# Mutating a minibinder against a DUF1269 protein

The target is a DUF1269 domain-containing protein from Actinomycetes.

Target sequence: MTVTFDDQLGPIDYLIIEFPGGRVTAAGFAQLLELVDGGSIRVLDLEFVAATADGGARIIGLDELGPVEGFDMTVFDGASSGLADTTDLAEIGRALRPGSIAAILVYEELTMLPVIAAWERADARVLGEGVIPVADMLAALDTEPNTVAPDSHGRS

Starting binder sequence: SEERFESSNEAIIRYGVRVGRDASEEEIKLIGKIFENLGLRDEVLEIAKDLSEEDRAFLERALEEGEKLEDLPGISILDLFLSVFSRR

Predicted starting complex, target first:
């Protein structure tokens, strides 16, 4: 046997998701596990972060999440690689509401690999990849090129 | 069939091996720095035992070079990771 899809490079992406009130839901993590089991993604890091009283954030273990009914979160033991450092925690802390928990998920996207592999065997080449968060796209569409005084933004 | 959920540390190391097959000298150093920052030396060496001579040599070189490379000020571990591994 020669090349498998596991020998190819899927693009890497990440999500940072806030759970208000620290209420982590089972359905999202059950769906995540189904994607992993189905070969759609490979988890490279899954970490949880709690807001601190001083406006920062700290890494928390799975045991600190509290009960997540209907789902055994210990299936994610071994999914933490420590990719979030103090710089990332400071940024996340500024975005978190009090009492919130964030999940940080870094993953390899595997769904498109068969398509990309077929294109690359035909001498095509990936020129770019990435995501545009919907909120950022909607904000860009709603922003008027306006109120910034002509001199303040780079008219110079 | 078998265990499906690969540990994230192992997944990172195996991704690094796949990148390393076509990595520049600079990328080899940065991959090694990622492994050092994540504390993965022992896991890297364990996984290397089951790999080809070439892949094992890459992992051993990355570890050596990562120890020599100074920390990169102003760059988080995640930013470094994405910079190196996002298909460059």
């Amino acid at each position: 046997m020669t090349v498998t899809f596991d020998d190819q490079l899927g693009p890497i992406d990440y999500l940072i998701i806030e759970f208000p009130g620290g209420r982590v839901t089972a359905a999202g993590f059950a769906q995540l596990l189904e994607l992993v089991d189905g070969g759609s993604i490979r988890v490279l890091d899954l970490e949880f972060v709690a807001a601190t009283a001083d406006g920062g954030a700290r890494i928390i273990g799975l045991d600190e999440l509290g009960p997540v009914e209907g789902f055994d979160m210990t299936v994610f033991d071994g999914a933490s690689s420590g990719l979030a450092d103090t710089t990332d925690l400071a940024e996340i802390g500024r975005a978190l509401r009090p009492g919130s928990i964030a999940a940080i998920l870094v993953y390899e996207e595997l769904t498109m690999l068969p398509v990309i592999a077929a294109w690359e065997r035909a001498d095509a080449r990936v020129l770019g990849e990435g995501v545009i968060p919907v909120a950022d796209m909607l904000a860009a569409l709603d922003t008027e090129p306006n109120t910034v005084a002509p001199d303040s933004h780079g008219r110079s | 069939s078998e265990e499906r959920f690969e540990s994230s540390n192992e997944a990172i190391i195996r991704y690094g091996v796949r990148v390393g097959r076509d990595a520049s000298e600079e990328e080899i150093k940065l991959i090694g720095k990622i492994f050092e920052n994540l504390g993965l030396r022992d896991e890297v060496l364990e996984i290397a035992k089951d790999l080809s001579e070439e892949d094992r040599a890459f992992l051993e070189r990355a570890l050596e070079e990562g120890e020599k490379l100074e920390d990169l000020p102003g760059i988080s571990i995640l930013d470094l990771f994405l910079s190196v591994f996002s298909r460059r």

All structures and outcomes here are computed by a prediction model, and none is confirmed by experiment.

## 1. Ser8→His and Ile77→Val

The first variant combines the binder mutations Ser8→His and Ile77→Val and scores far below the starting design, which is kept. Ser8, in helix 1, sits against target Leu44 and Ala79 and hydrogen-bonds to the target loop from Gly78 to Ser81. Ile77, in helix 5, touches target Leu83 and Asp85. The model cannot place the variant reliably, so there are no new contacts to compare. Histidine may be too bulky for the serine's site, but either mutation could be responsible.

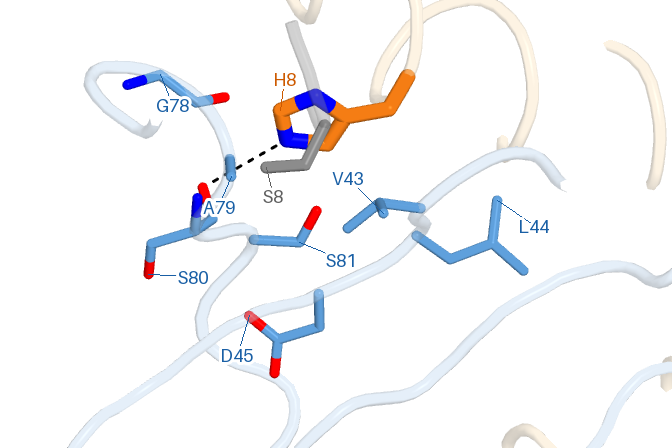
Ser8→His beside target Leu44 and Gly78 to Ser81, with the old side chain gray, the new one orange and target residues blue. Only one of the repeated predictions is pictured each time, with dashes for its possible hydrogen bonds; the text counts only contacts that most of the models share.

## 2. Asn37→Arg

Asn37→Arg, in helix 2, is predicted to stabilize the complex and gives the best design so far. The asparagine has no lasting contact with the target, whereas the longer, positively charged arginine forms a salt bridge with target Asp85, a likely source of the gain. Nearby, binder Ile77 adds contact with target Ala84, and binder Leu78 trades a backbone hydrogen bond with target Leu83 for one to Asp88.

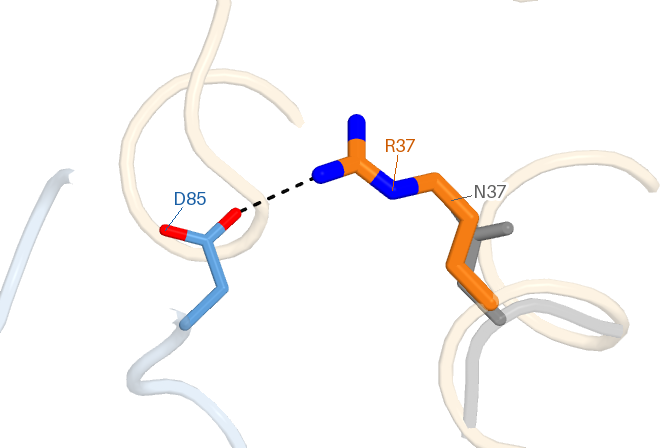
Asn37→Arg with target Asp85.

## 3. Ile12→Met

With Ile12→Met in helix 1, the binder is far less likely to bind, by the model, so isoleucine stays. Both side chains rest on target Leu44 and Leu83, and those contacts do not explain the drop. Elsewhere, binder Asn9 loses its backbone hydrogen bond to target Ser81. Perhaps the compact, branched isoleucine seats the helix better than a long, flexible methionine.

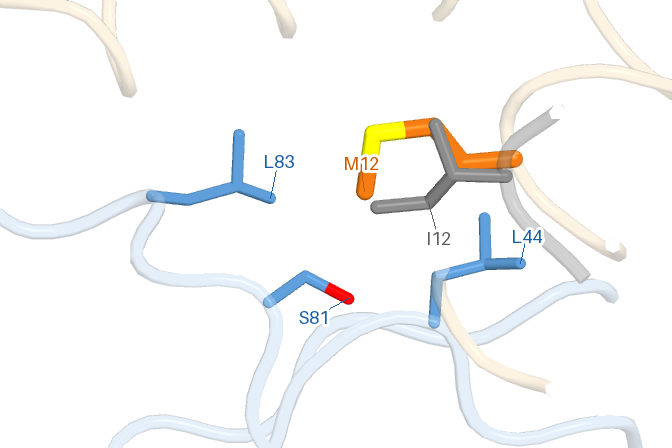
Ile12→Met with target Leu44, Ser81 and Leu83.

## 4. Ile77→Pro

Ile77→Pro scores below the best design so far and is dropped. Proline still touches target Leu83 and Asp85, but loses the contact with Ala84 and the backbone hydrogen bond to Asp85. Its ring leaves no backbone NH to donate to a carboxylate, which plausibly accounts for the loss.

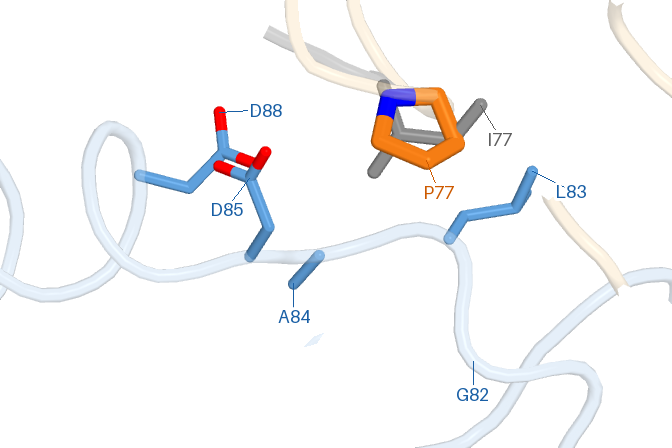
Ile77→Pro beside target Leu83, Ala84 and Asp85.

## 5. Asp22→Ser

Asp22→Ser leaves the score essentially unchanged and is not carried forward. Neither residue at this helix 1 position makes a steady contact with the target, so the charge here probably matters little to the interface.

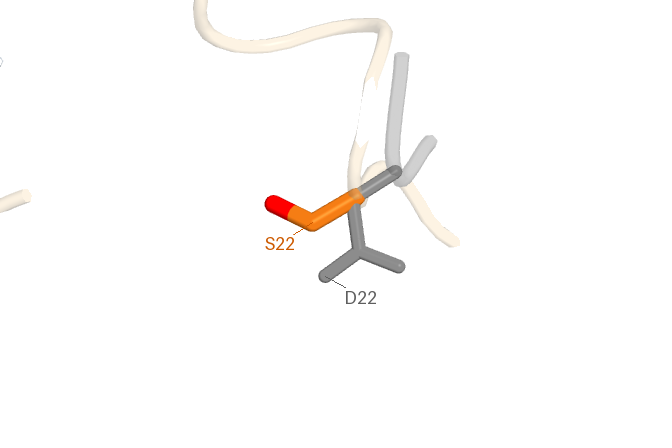
Asp22→Ser, with no target residue near enough to draw.

## 6. Glu6→Ile and Arg87→Ala

The loop mutations Glu6→Ile and Arg87→Ala together score about level with the best design so far, and neither is kept. Glu6 only grazes the target, while Ile6 settles on the hydrophobic target residues Val36, Phe76 and Ala79. However, binder Phe5 loses those very contacts, so one nonpolar side chain appears simply to replace another. Position 87 has no steady target partner before or after.

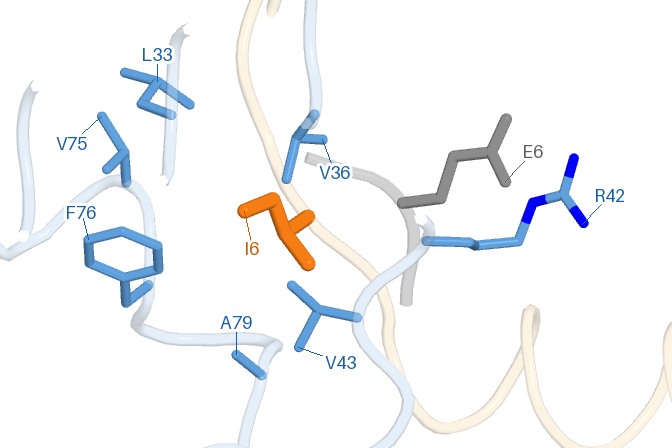
Glu6→Ile near target Val36, Phe76 and Ala79.

## 7. Ile12→Phe and Arg18→Glu

Ile12→Phe with Arg18→Glu is predicted to destabilize the complex severely, and both are discarded. Arg18, in helix 1, forms a salt bridge with target Glu108. Glutamate loses that bridge and brings a negative charge near target Asp6 and Asp7. Phe12 keeps target Leu44 and Leu83 and adds Ser81, while binder Ser8 loses its hydrogen bonds to target Gly78. Charge reversal and crowding may both contribute, but this variant cannot separate them.

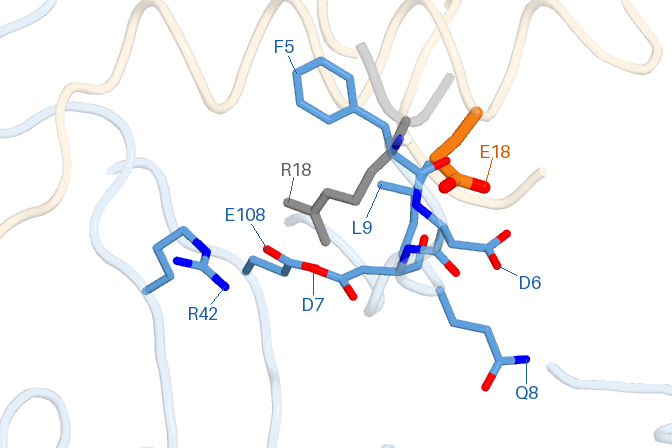
Arg18→Glu among target Asp6, Asp7, Leu9, Arg42 and Glu108.

## 8. Ser7→Phe and Leu78→Met

The variant carrying Ser7→Phe and Leu78→Met is less likely to bind, by the model, and is set aside. Loop position 7 merely brushes target Gly78 with either side chain. In helix 5, Met78 stays on target Leu83 and reaches Val106, and its backbone hydrogen bond moves from target Asp88 to Leu83. Binder Ile77 also loses target Ala84. These modest shifts do not clearly explain the decline or assign it to either mutation.

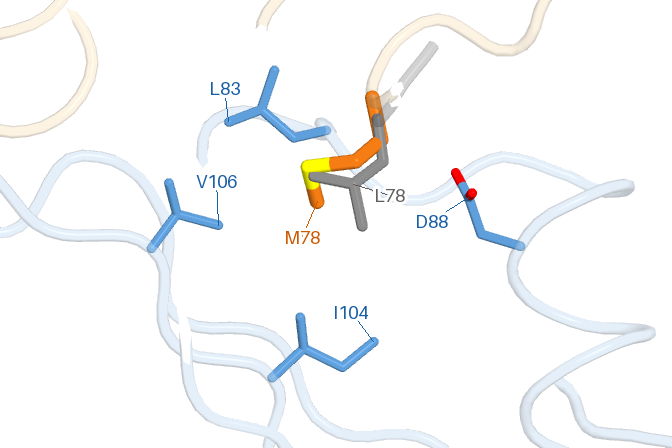
Leu78→Met with target Leu83, Asp88, Ile104 and Val106.

## 9. Tyr15→Arg and Ile77→Ala

Combining Tyr15→Arg and Ile77→Ala makes little difference to predicted stability, so the best design so far stands. In helix 1, Arg15 preserves the tyrosine's contacts with target Leu9, Gly10 and Ile12 and forms a salt bridge with Glu108. Ala77 gives up target Leu83 and Ala84 but retains the backbone hydrogen bond to Asp85. Both mutations may be tolerated, or a gain may offset a loss.

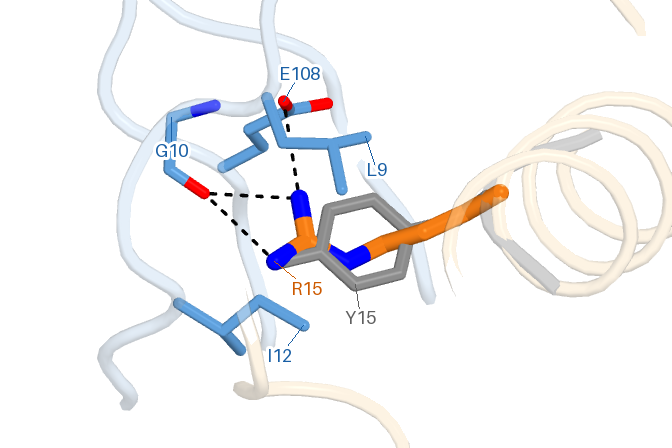
Tyr15→Arg with target Leu9, Gly10, Ile12 and Glu108.

## 10. Arg18→Lys and Leu38→Met

Arg18→Lys plus Leu38→Met scores far below the best design so far and is rejected. Lysine keeps the positive charge, yet loses the salt bridge to target Glu108 while remaining near the like-charged target Arg42. It may lack the reach of arginine's broad guanidinium group. In helix 2, Met38 touches target Ser81 and Leu83, where leucine touches Gly82 and Leu83, so it could share the blame.

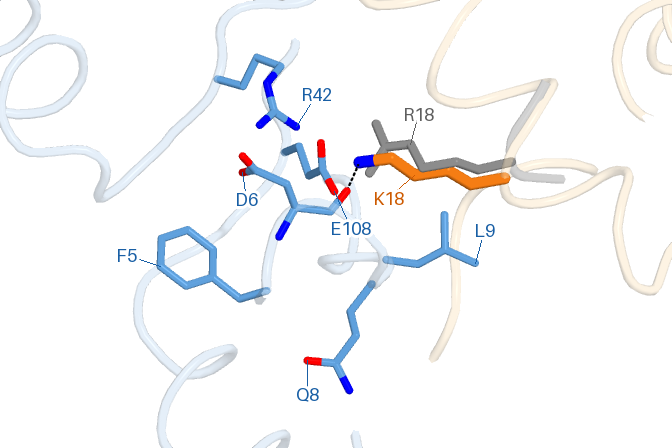
Arg18→Lys near target Asp6, Leu9, Arg42 and Glu108.

## 11. Ser8→Ala

The Ser8→Ala variant is about as likely to bind as the best design so far, by the model, and is not adopted. Alanine keeps the packing against target Leu44 and Ala79 and the backbone bond with Gly78. The serine's other hydrogen bonds disappear, as do those from binder Asn9 to target Ser81. Since this costs so little, small size may matter more at position 8 than the hydroxyl.

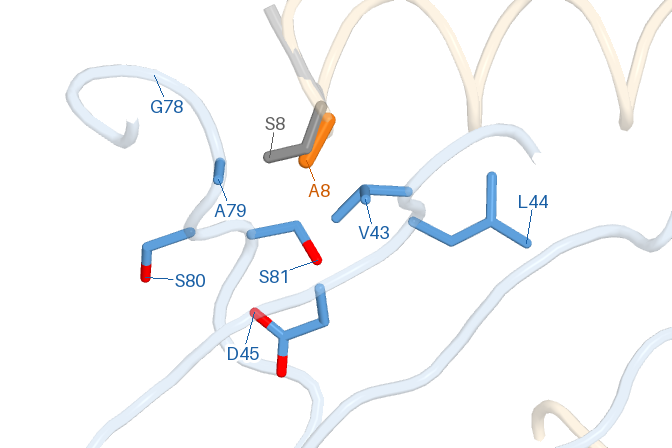
Ser8→Ala beside target Leu44 and Gly78 to Ser81.

## 12. Glu2→Arg and Ser86→Gly

With Glu2→Arg and Ser86→Gly, the variant scores above the best design so far and replaces it, retaining Arg37. Both positions lie in loops near the binder's ends. Position 2 has no lasting target contact in either form, and position 86 only skims target Ile12, so the contacts offer no explanation. A more positive binder might suit this acidic target, but neither mutation is tested alone.

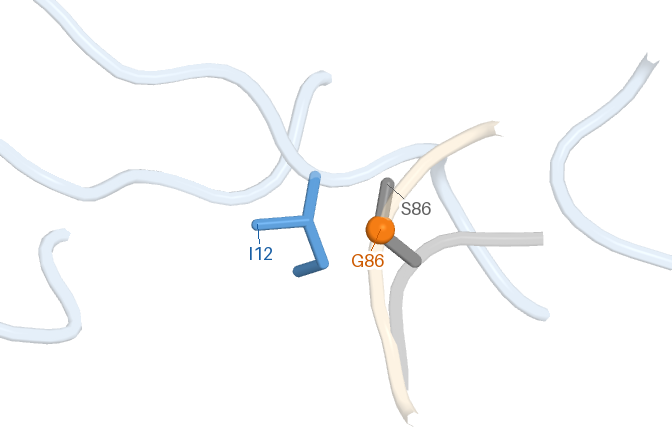
Ser86→Gly with target Ile12.

## 13. Ile77→Leu

Ile77→Leu scores on a par with the best design so far, and isoleucine is retained. Leucine loses target Ala84 but still lies against Leu83 and Asp85, with the backbone hydrogen bond to Asp85 intact. The exact shape of this side chain seems to be secondary.

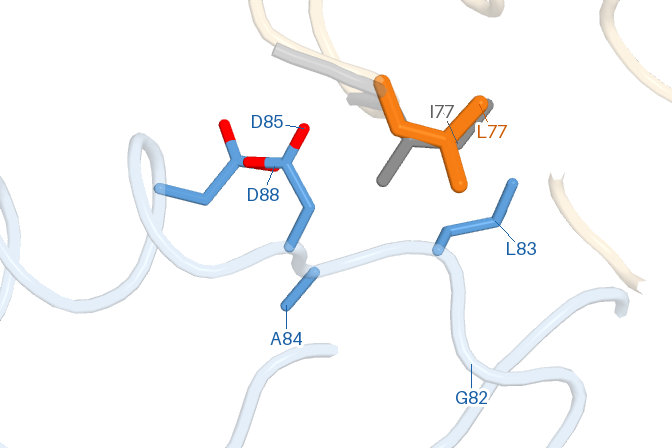
Ile77→Leu beside target Leu83, Ala84 and Asp85.

## 14. Ser8→Leu

Ser8→Leu is predicted to destabilize the complex greatly and is dropped. Leucine still meets target Leu44 and Ala79 but loses all the serine's hydrogen bonds to the target, including the backbone bond with Gly78 that alanine preserves. Binder Asn9 also loses its bonds to target Ser81, and binder Ala11 leaves target Arg42. A large side chain probably props helix 1 away from the target loop, which would also fit the histidine in variant 1.

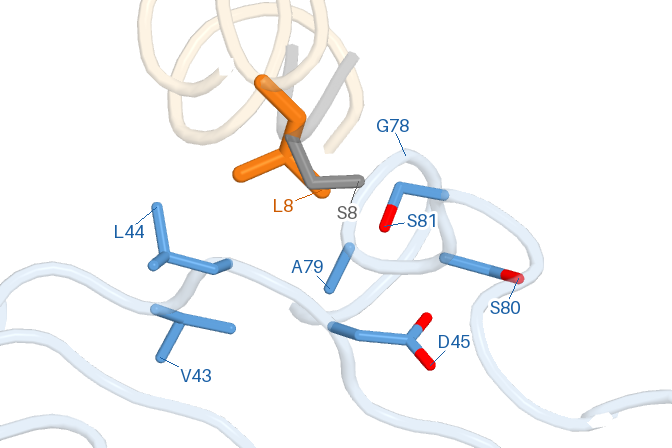
Ser8→Leu with target Leu44, Gly78, Ala79 and Ser81.

## 15. Arg14→Gln and Ile77→Ala

Together, Arg14→Gln and Ile77→Ala make binding far less likely, by the model, and neither is kept. Arg14, in helix 1, has no steady target partner, and glutamine only grazes target Phe5. Ala77 holds its backbone bond to target Asp85 but loses all its packing, and binder Ile12 loses target Leu83. Ala77 also appears in the neutral variant 9, so the drop may reflect the lost positive charge, or a cost of alanine that Arg15 masks there.

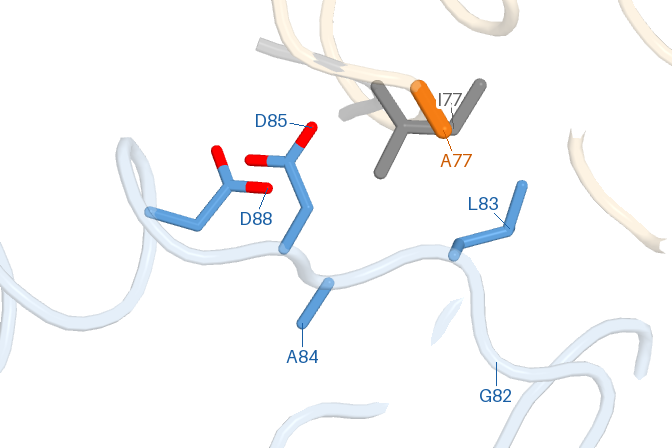
Ile77→Ala near target Leu83, Ala84 and Asp85.

## 16. Ser8→Ala and Asn9→Arg

Pairing Ser8→Ala with Asn9→Arg is predicted to stabilize the complex, and both join the best design so far. Ala8 keeps target Leu44, Ala79 and the backbone bond with Gly78, and its backbone also bonds to target Ser81. Arg9 keeps the asparagine's backbone bond to that serine and packs against it in place of a side-chain hydrogen bond. Ser8→Ala alone is neutral in an earlier design, which suggests that the gain comes from Arg9 or from the combination.

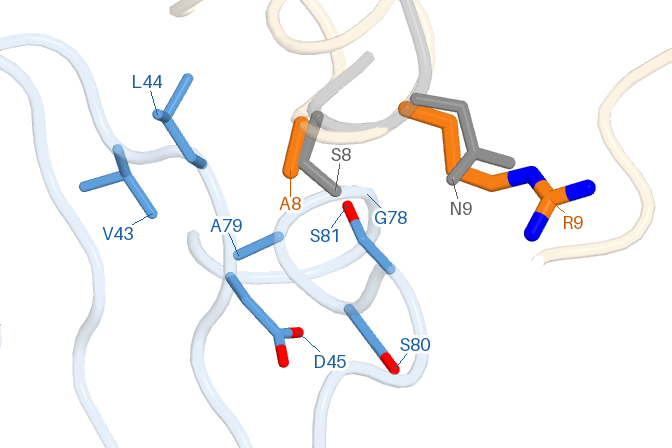
Ser8→Ala and Asn9→Arg beside target Leu44 and Gly78 to Ser81.

## 17. Ile77→Pro

Ile77→Pro, now made in the updated binder, scores far below the best design so far and is discarded. As in variant 4, proline loses the contact with target Ala84 and the backbone bond to Asp85, and binder Leu78 loses its backbone bond to target Asp88. Since leucine gives up Ala84 without penalty, the missing hydrogen bonds are the likelier cause.

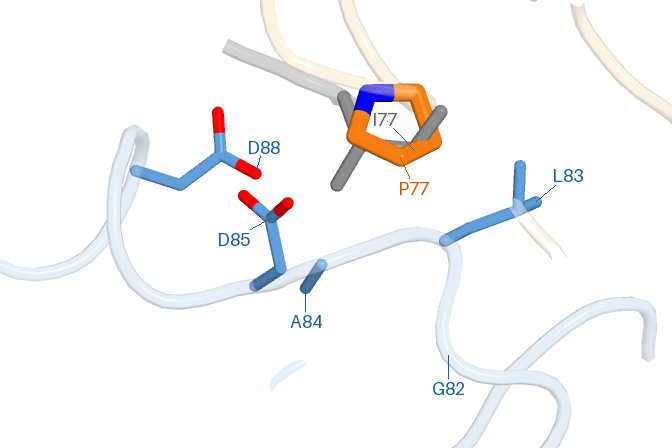
Ile77→Pro with target Leu83, Ala84, Asp85 and Asp88.

## The final design and what the target wants

The best design overall is variant 16, which carries Glu2→Arg, Ser8→Ala, Asn9→Arg, Asn37→Arg and Ser86→Gly. It scores far above the starting design, and its interface is predicted with confidence.

Final binder sequence: SRERFESAREAIIRYGVRVGRDASEEEIKLIGKIFERLGLRDEVLEIAKDLSEEDRAFLERALEEGEKLEDLPGISILDLFLSVFGRR

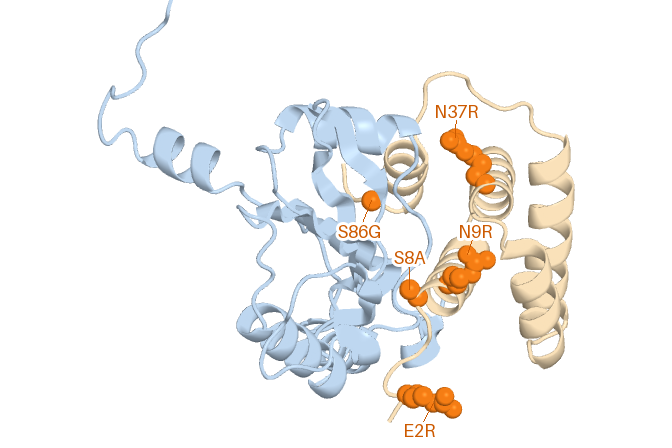
The final complex, with the target pale blue, the binder pale orange and the side chains that differ from the start as orange spheres.

The predictions favor a hydrophobic core on target Leu44 and Leu83, supplied by binder Ala8, Ile12, Leu38, Ile77, Leu78 and Phe81. Alongside it, binder Phe5 covers target Val36 and Phe76, and binder Tyr15 covers target Leu9 and Ile12. Around this core, the predictions favor arginines that reach the target's carboxylates: binder Arg37 to target Asp85, the one gain traced to a single mutation, and binder Arg18 to target Glu108.

Two target loop sites appear to depend on close backbone contact. At target Gly78 to Ser81, the model prefers a small residue at binder position 8, best of all alanine followed by Arg9. At target Asp85, it prefers a free backbone NH at binder position 77, with isoleucine or leucine serving about equally. The predictions argue against bulk at binder position 8, methionine at 12 and proline at 77. With less certainty, because these mutations come only in pairs, they also argue against phenylalanine at 12 and against replacing Arg14 or Arg18.